Target, a macro domain-containing protein: MMSNEATEIFVFGSNLAGIHGAGAARFAVQQHGAIYGQGIGFQGRSYGIPTKDHKLETLPLSEIERHVEDFLEFARDHDELTFYVTPIGCGLAGYRRPQIRPMFEDMPANCRFAETWEDEE

Starting nanobody, numbered sequentially along its chain: ELQLVESGGGLVQAGGSLTVSCAASGFTLGIVTAGWSRQAPGKERELVAAIFDDGEPYYADTVKGRFTISRDNAKNTLYLQMNSLKPEDTAMYYCAADLGGSGYYDDYYKIYWGQGTQVTVSG

Structure prediction before any mutation:
Amino acid sequence: MMSNEATEIFVFGSNLAGIHGAGAARFAVQQHGAIYGQGIGFQGRSYGIPTKDHKLETLPLSEIERHVEDFLEFARDHDELTFYVTPIGCGLAGYRRPQIRPMFEDMPANCRFAETWEDEE
Amino acid sequence: ELQLVESGGGLVQAGGSLTVSCAASGFTLGIVTAGWSRQAPGKERELVAAIFDDGEPYYADTVKGRFTISRDNAKNTLYLQMNSLKPEDTAMYYCAADLGGSGYYDDYYKIYWGQGTQVTVSG
């Protein structure tokens, strides 16, 4: 079977400055072709949805939602790709999954949630 | 306790050179991604340069060829050598280290900023 088939696009929470120095963002640079210095959008085999500003302070939910909408439009336009969506904007000092998950309510069939979306507690 | 202390800022004429330094304590710079950002009045803070734990550098297009980032692991100190300075390089320069967790699936960041050092380029 072909091990070279198109890989899943790793969808990670980014910051507007593109400082991909740790966590999911660093893994995206190391393993998924994310571009250090690019804060938004498709990059290599990854997609950055900004959840933090240029100082890595958390963006308002309304601004995150606009970036999620841009992602969903991109995903609909690229039905040849599969998108692995992590719980962007969640974690220490961030939002909780129930605040973010509804933004993806209308995600297309080529998107799937990471298992960590179930780590509510 | 974690500290990042920048120094070396000052007033310099256009075309001149300046080196800013960032001394780290409480953690090892050589095992994290660290870098410099800058913020001019009325503008967003912008990434200038970074160096990964493996020593590979990154530079913003606006400074590429003029600025050099380096790290002295024995002194646990990060440097930014700035040459051919322009008035638009005037800004507060901030050292940063990215001490976020190792979670593959999380966008959990723990970035630590220094207090900044002012660079002013006149003329």

All structures and outcomes here are computed predictions, and none is confirmed by experiment.

## Trial 1: Y104M

Problem: Is Y104M in the binder expected to enhance or reduce affinity?

Solution: It is expected to reduce it. In the binder's CDR3 loop, Y104 rests against target F10 and F27. The variant cannot be placed reliably on the target, but flexible methionine is probably a poorer partner for these two rings. The starting nanobody remains the best design so far.

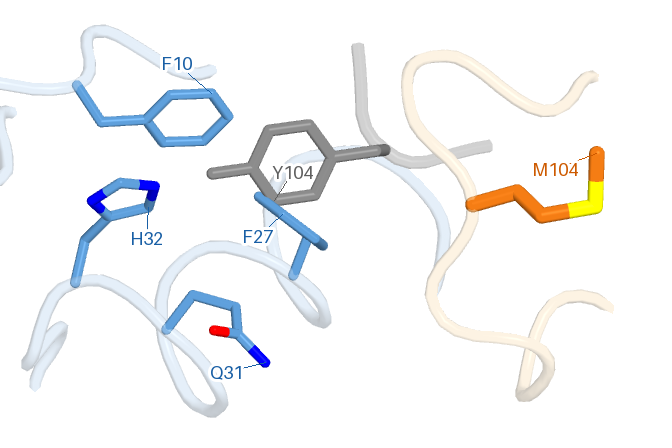
Y104M near target F10, F27, Q31 and H32, with the old side chain gray, the new one orange and target residues blue. Only one of the repeated predictions is pictured each time, with dashes for its possible hydrogen bonds; the text goes by what most predictions agree on, which may be fewer bonds.

## Trial 2: S102G

Problem: What is the predicted impact of S102G on binding strength?

Solution: Predicted binding strength decreases, so serine stays. S102 in CDR3 has no consistent contact with the target, and the variant's placement is uncertain, so contacts do not explain the loss. Glycine may make the loop too flexible.

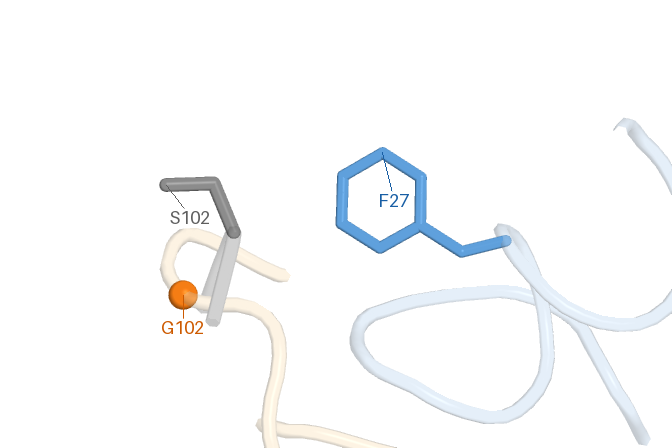
S102G overlaid on the earlier design's pose, beside target F27.

## Trial 3: D98F

Problem: Does D98F compromise modelled binding?

Solution: No, modelled binding is about the same, and the substitution is not kept. D98 in CDR3 lies against target G21 and hydrogen-bonds to the backbone of G21 and A22. Phenylalanine's contacts are uncertain, but its side chain cannot form those bonds, which suggests they are dispensable.

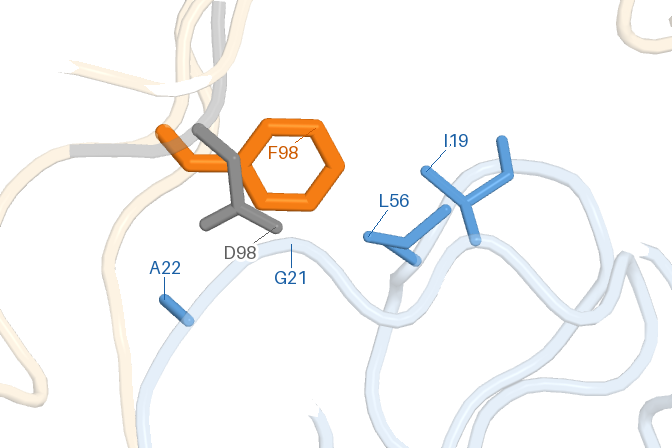
D98F with target I19, G21, A22 and L56.

## Trial 4: Y105G

Problem: What consequence is predicted for target engagement after Y105G?

Solution: Engagement is predicted to weaken, so tyrosine stays. Y105 in CDR3 nestles against target Y84, T86 and T116. No dependable arrangement emerges for the variant, but removing the whole side chain probably leaves that patch uncovered.

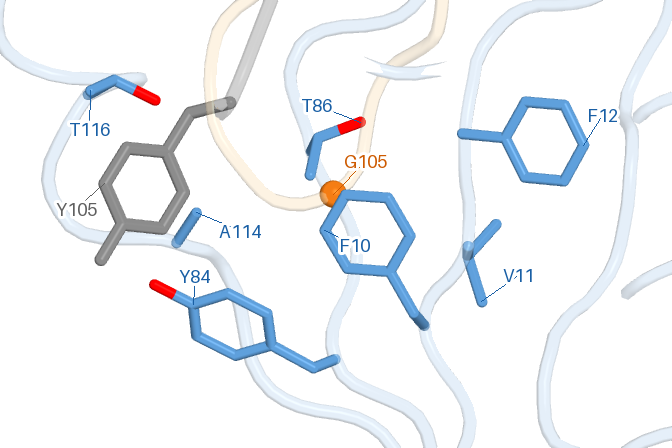
Y105G overlaid on the earlier pose, with target residues including F10, Y84, T86 and T116.

## Trial 5: D107H

Problem: Is computed binding preserved, improved or reduced following D107H?

Solution: Computed binding is reduced, and aspartate is retained. D107 in CDR3 sits against target G13 and hydrogen-bonds to target T51. Histidine's position is unresolved; its larger, mostly neutral ring may fit poorly where a compact acid is accommodated.

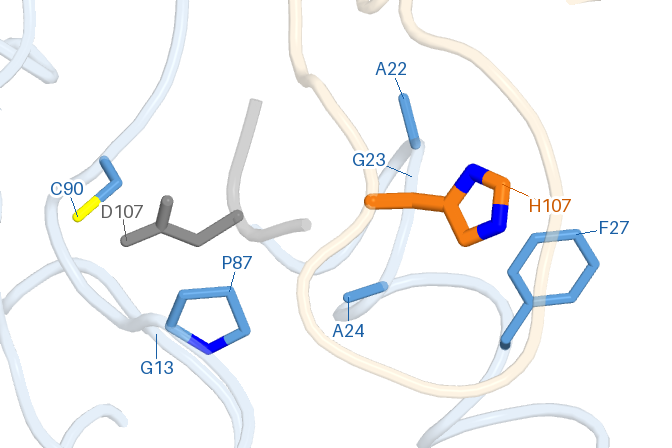
D107H overlaid on the earlier pose, near target G13, A24, P87 and C90.

## Trial 6: F52Y

Problem: For the F52Y variant, in which direction does predicted binding move, if any?

Solution: Downward: predicted binding deteriorates, and the variant is set aside. F52 in CDR2 leans on target R26 and Y36. Tyrosine keeps the ring and adds a hydroxyl, which can be costly to bury without a partner. With no trustworthy model of this complex, the cause stays open.

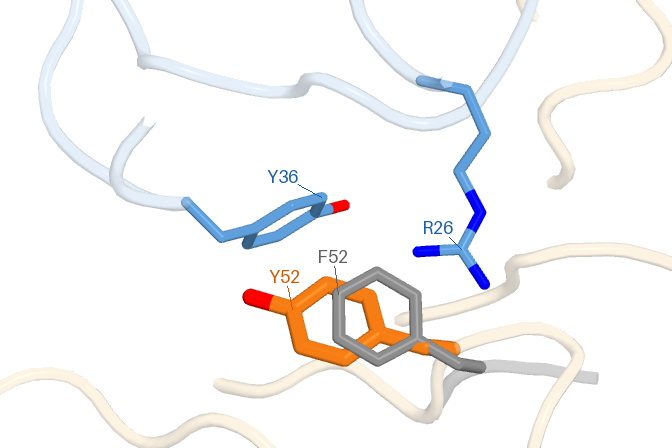
F52Y overlaid on the earlier pose, with target R26 and Y36.

## Trial 7: D53W

Problem: Is D53W expected to be affinity-enhancing or affinity-reducing?

Solution: It is expected to be reducing, so aspartate stays. D53 in CDR2 forms a salt bridge with target R26. Where tryptophan would settle is unclear, but it carries no charge, and losing the ion pair is a likely cost.

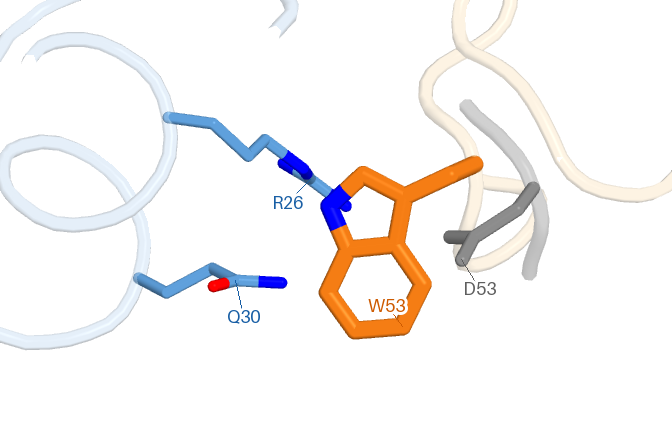
D53W overlaid on the earlier pose, with target R26 and Q30.

## Trial 8: D107F/I111E

Problem: How does D107F/I111E affect computed binding strength?

Solution: Computed binding strength decreases, and neither CDR3 substitution is kept. D107 contacts target G13 and T51, while I111 lies against target I19 and L56. The pair removes a hydrogen-bonding side chain and puts a charge in place of a hydrophobic contact. Either could hurt, and the variant's geometry is too uncertain to say more.

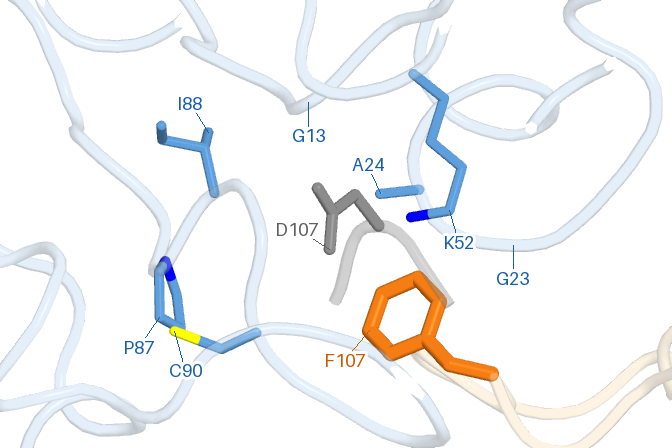
D107F overlaid on the earlier pose, near target G13, K52, P87 and C90.

## Trial 9: K110F

Problem: Is K110F predicted to compromise binding?

Solution: Yes, predicted binding is compromised, so lysine stays. K110 in CDR3 only grazes target L92, and the variant has no well-defined placement. So slight a contact does not account for the result.

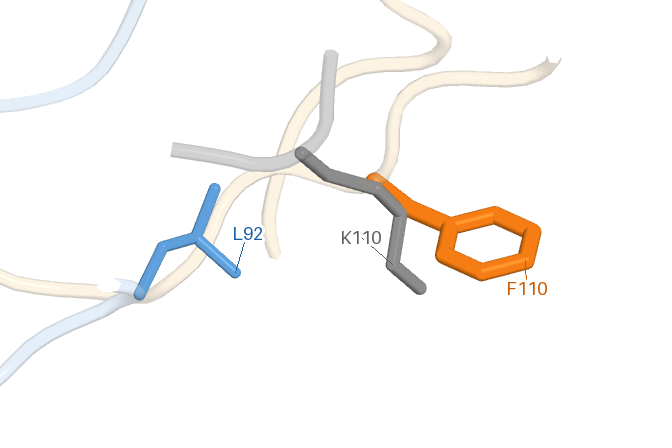
K110F beside target L92.

## Trial 10: F52Y/K110L

Problem: What does F52Y/K110L do to modelled target engagement?

Solution: Modelled engagement weakens, and the pair is dropped. The substitutions alter the CDR2 ring that meets target R26 and Y36 and the CDR3 lysine at the edge of target L92. Their new contacts cannot be assigned with confidence. F52Y alone is already unfavorable in this background, so leucine's share is unknown.

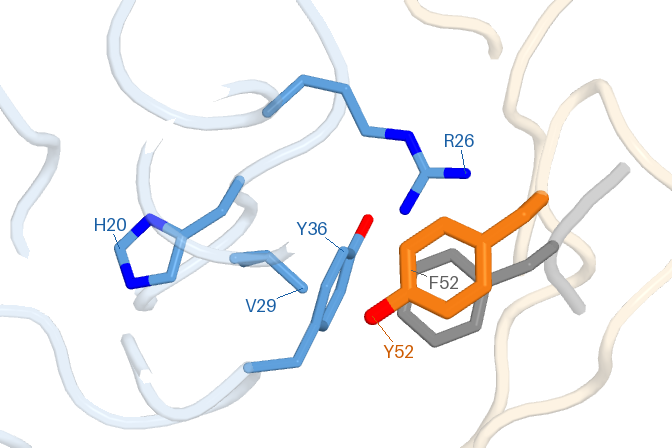
F52Y with target H20, R26, V29 and Y36.

## Trial 11: Y58W

Problem: Following Y58W, is predicted binding preserved, improved or reduced?

Solution: It is predicted to be reduced, so tyrosine stays. Y58 in CDR2 rests on target Y36 and G37. Tryptophan's larger ring system may not fit the same space, although no reliable structure is available to support that idea.

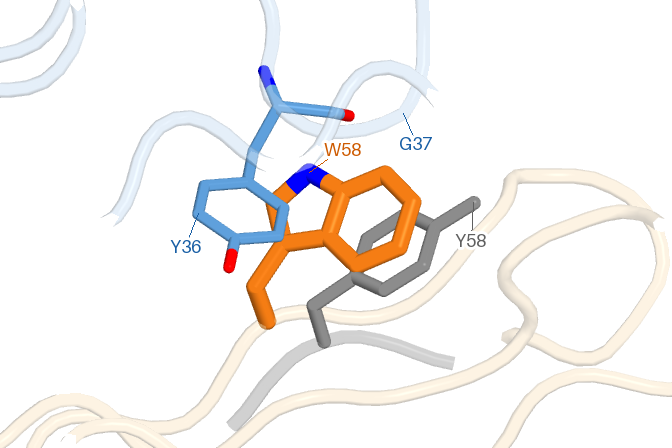
Y58W with target Y36 and G37.

## Trial 12: F52I

Problem: Which way, if any, does computed binding shift with F52I?

Solution: Downward: computed binding deteriorates. The variant's contacts are uncertain, but branched isoleucine lacks the flat face that F52 offers target R26 and Y36, and arginine and tyrosine both tend to pair well with aromatic rings. The starting nanobody is still the best design so far.

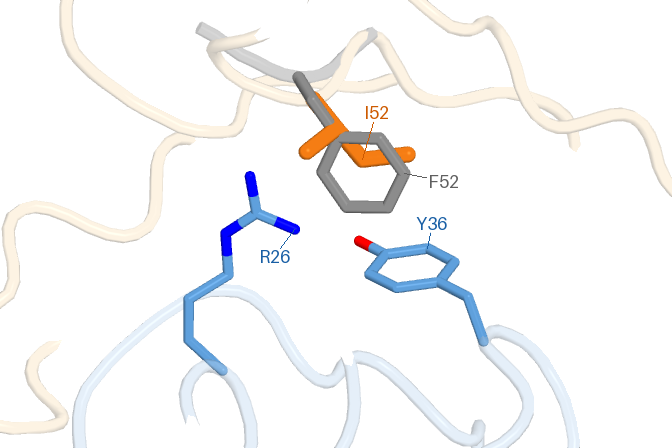
F52I overlaid on the earlier pose, with target R26 and Y36.

## Trial 13: Y108D

Problem: Is Y108D expected to raise or lower affinity?

Solution: It is expected to raise it, and the variant becomes the best design so far. Y108 in CDR3 lies against target L92, whereas D108 only brushes it. That diminished contact does not explain the gain. Perhaps a smaller, polar residue lets the loop settle more easily.

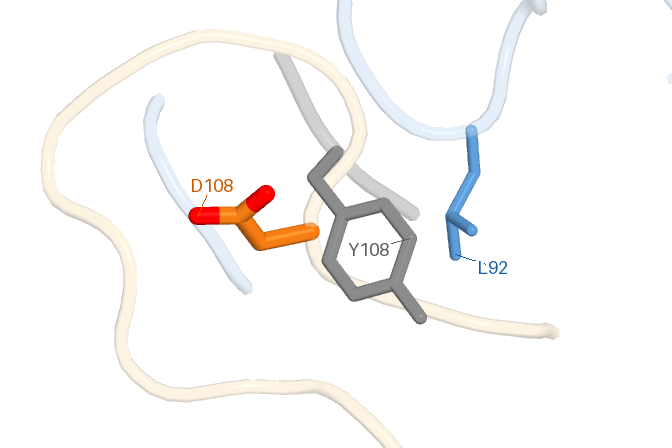
Y108D beside target L92.

## Trial 14: D98L

Problem: What is the impact on predicted binding strength of adding D98L to the Y108D design?

Solution: Predicted binding strength increases. In this background, D98 in CDR3 touches only target G21, while L98 reaches I19, G21 and A22. A nonpolar side chain plausibly suits this nonpolar patch, although phenylalanine's neutral result in the starting design suggests that shape or background also matters. Elsewhere, binder D54 gains a salt bridge with target R26, and binder Y109 loses a hydrogen bond to target N15. The best design so far now carries D98L/Y108D.

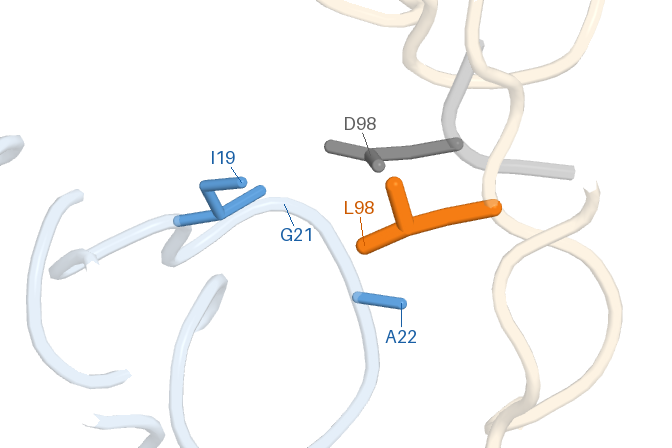
D98L with target I19, G21 and A22.

## Trial 15: F52Q/Y105R

Problem: Does F52Q/Y105R compromise computed binding?

Solution: Yes, computed binding is severely compromised, and D98L/Y108D remains the best design so far. Q52 in CDR2 keeps contact with target Y36 but loses R26. In CDR3, Y105 covers target F10, Y84, T86 and T116; R105 gives this up for a salt bridge with target D119 and comes close to the like charge of target R97.

Nearby, binder D106 trades its backbone hydrogen bond with target A24 for a bond to the G89 backbone. Binder D107 loses its contact with target G13 and a backbone hydrogen bond to K52. Lost aromatic packing and a disturbed loop probably outweigh the new bonds, but neither substitution can be blamed alone.

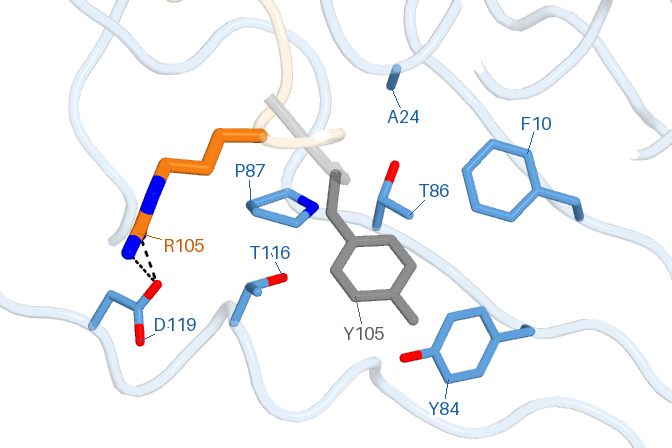
Y105R with target residues including F10, Y84, T86, T116 and D119.

## Trial 16: T33H/F52Y

Problem: What is the predicted consequence of T33H/F52Y for target engagement?

Solution: Engagement is predicted to strengthen, and both substitutions are kept. T33 in CDR1 touches target G21 and hydrogen-bonds to its backbone. H33 gives up that bond but contacts both G21 and Y36, hydrogen-bonding to Y36. In CDR2, Y52 retains target R26 and Y36, adds G21 and hydrogen-bonds to the H20 backbone. Meanwhile, binder D54 loses its salt bridge with target R26, and binder L98 loses contact with target A22.

Since F52Y alone is unfavorable in the starting design, its value seems to depend on its surroundings. H33 or the earlier substitutions may help position the hydroxyl, but T33H is never tried alone, so the credit cannot be divided.

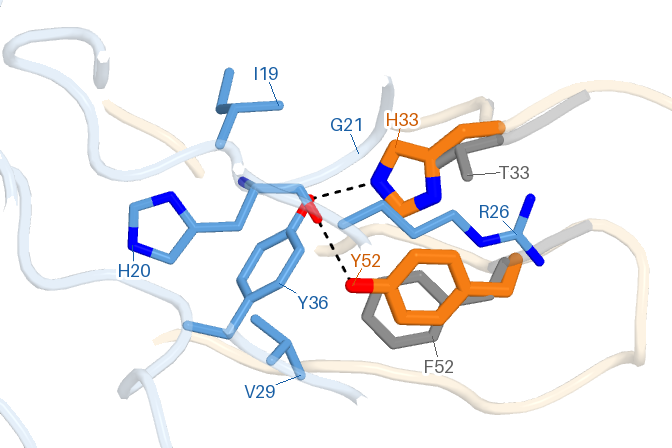
T33H/F52Y with target I19, H20, G21, R26, V29 and Y36.

## What the predictions favor

The best design overall carries T33H/F52Y/D98L/Y108D. Its interface is modelled with confidence, and its predicted binding is far better than that of the start.

Final sequence: ELQLVESGGGLVQAGGSLTVSCAASGFTLGIVHAGWSRQAPGKERELVAAIYDDGEPYYADTVKGRFTISRDNAKNTLYLQMNSLKPEDTAMYYCAALLGGSGYYDDDYKIYWGQGTQVTVSG

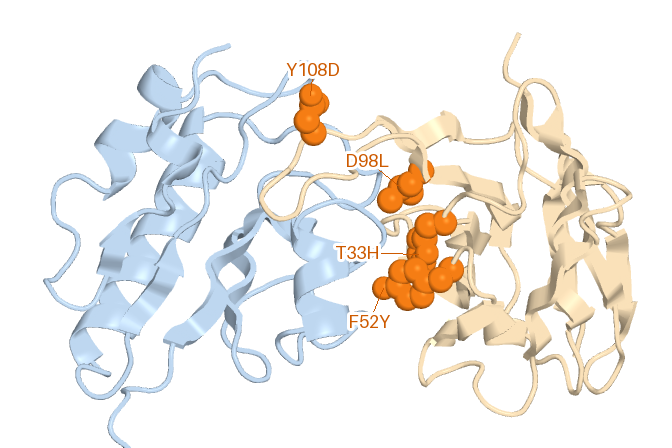
The whole final complex, with the target pale blue, the binder pale orange and side chains that differ from the start as orange spheres.

The predictions favor binder rings around target Y36: histidine at 33 together with tyrosine at 52, and tyrosine at 58. They also favor tyrosine at 104, against target F10 and F27, and at 105, against target F10, Y84, T86 and T116. Aliphatic side chains suit 98 and 111, which together cover target I19, G21 and L56.

Aspartate is favored at three binder positions. In the final model, D53 pairs with target R26, D107 bonds to target T51, K52 and G89, and D108 hydrogen-bonds to the backbone of target L92 and A93. Binder G101 and D106 add backbone hydrogen bonds with target G23 and A24, so the shape of CDR3 probably matters too.

The predictions argue against removing the rings at 52, 104 or 105, placing tryptophan at 53 or 58, or putting a bulky residue at 107. They also disfavor glycine at 102 and phenylalanine at 110, so even positions with little target contact should not be assumed free to change.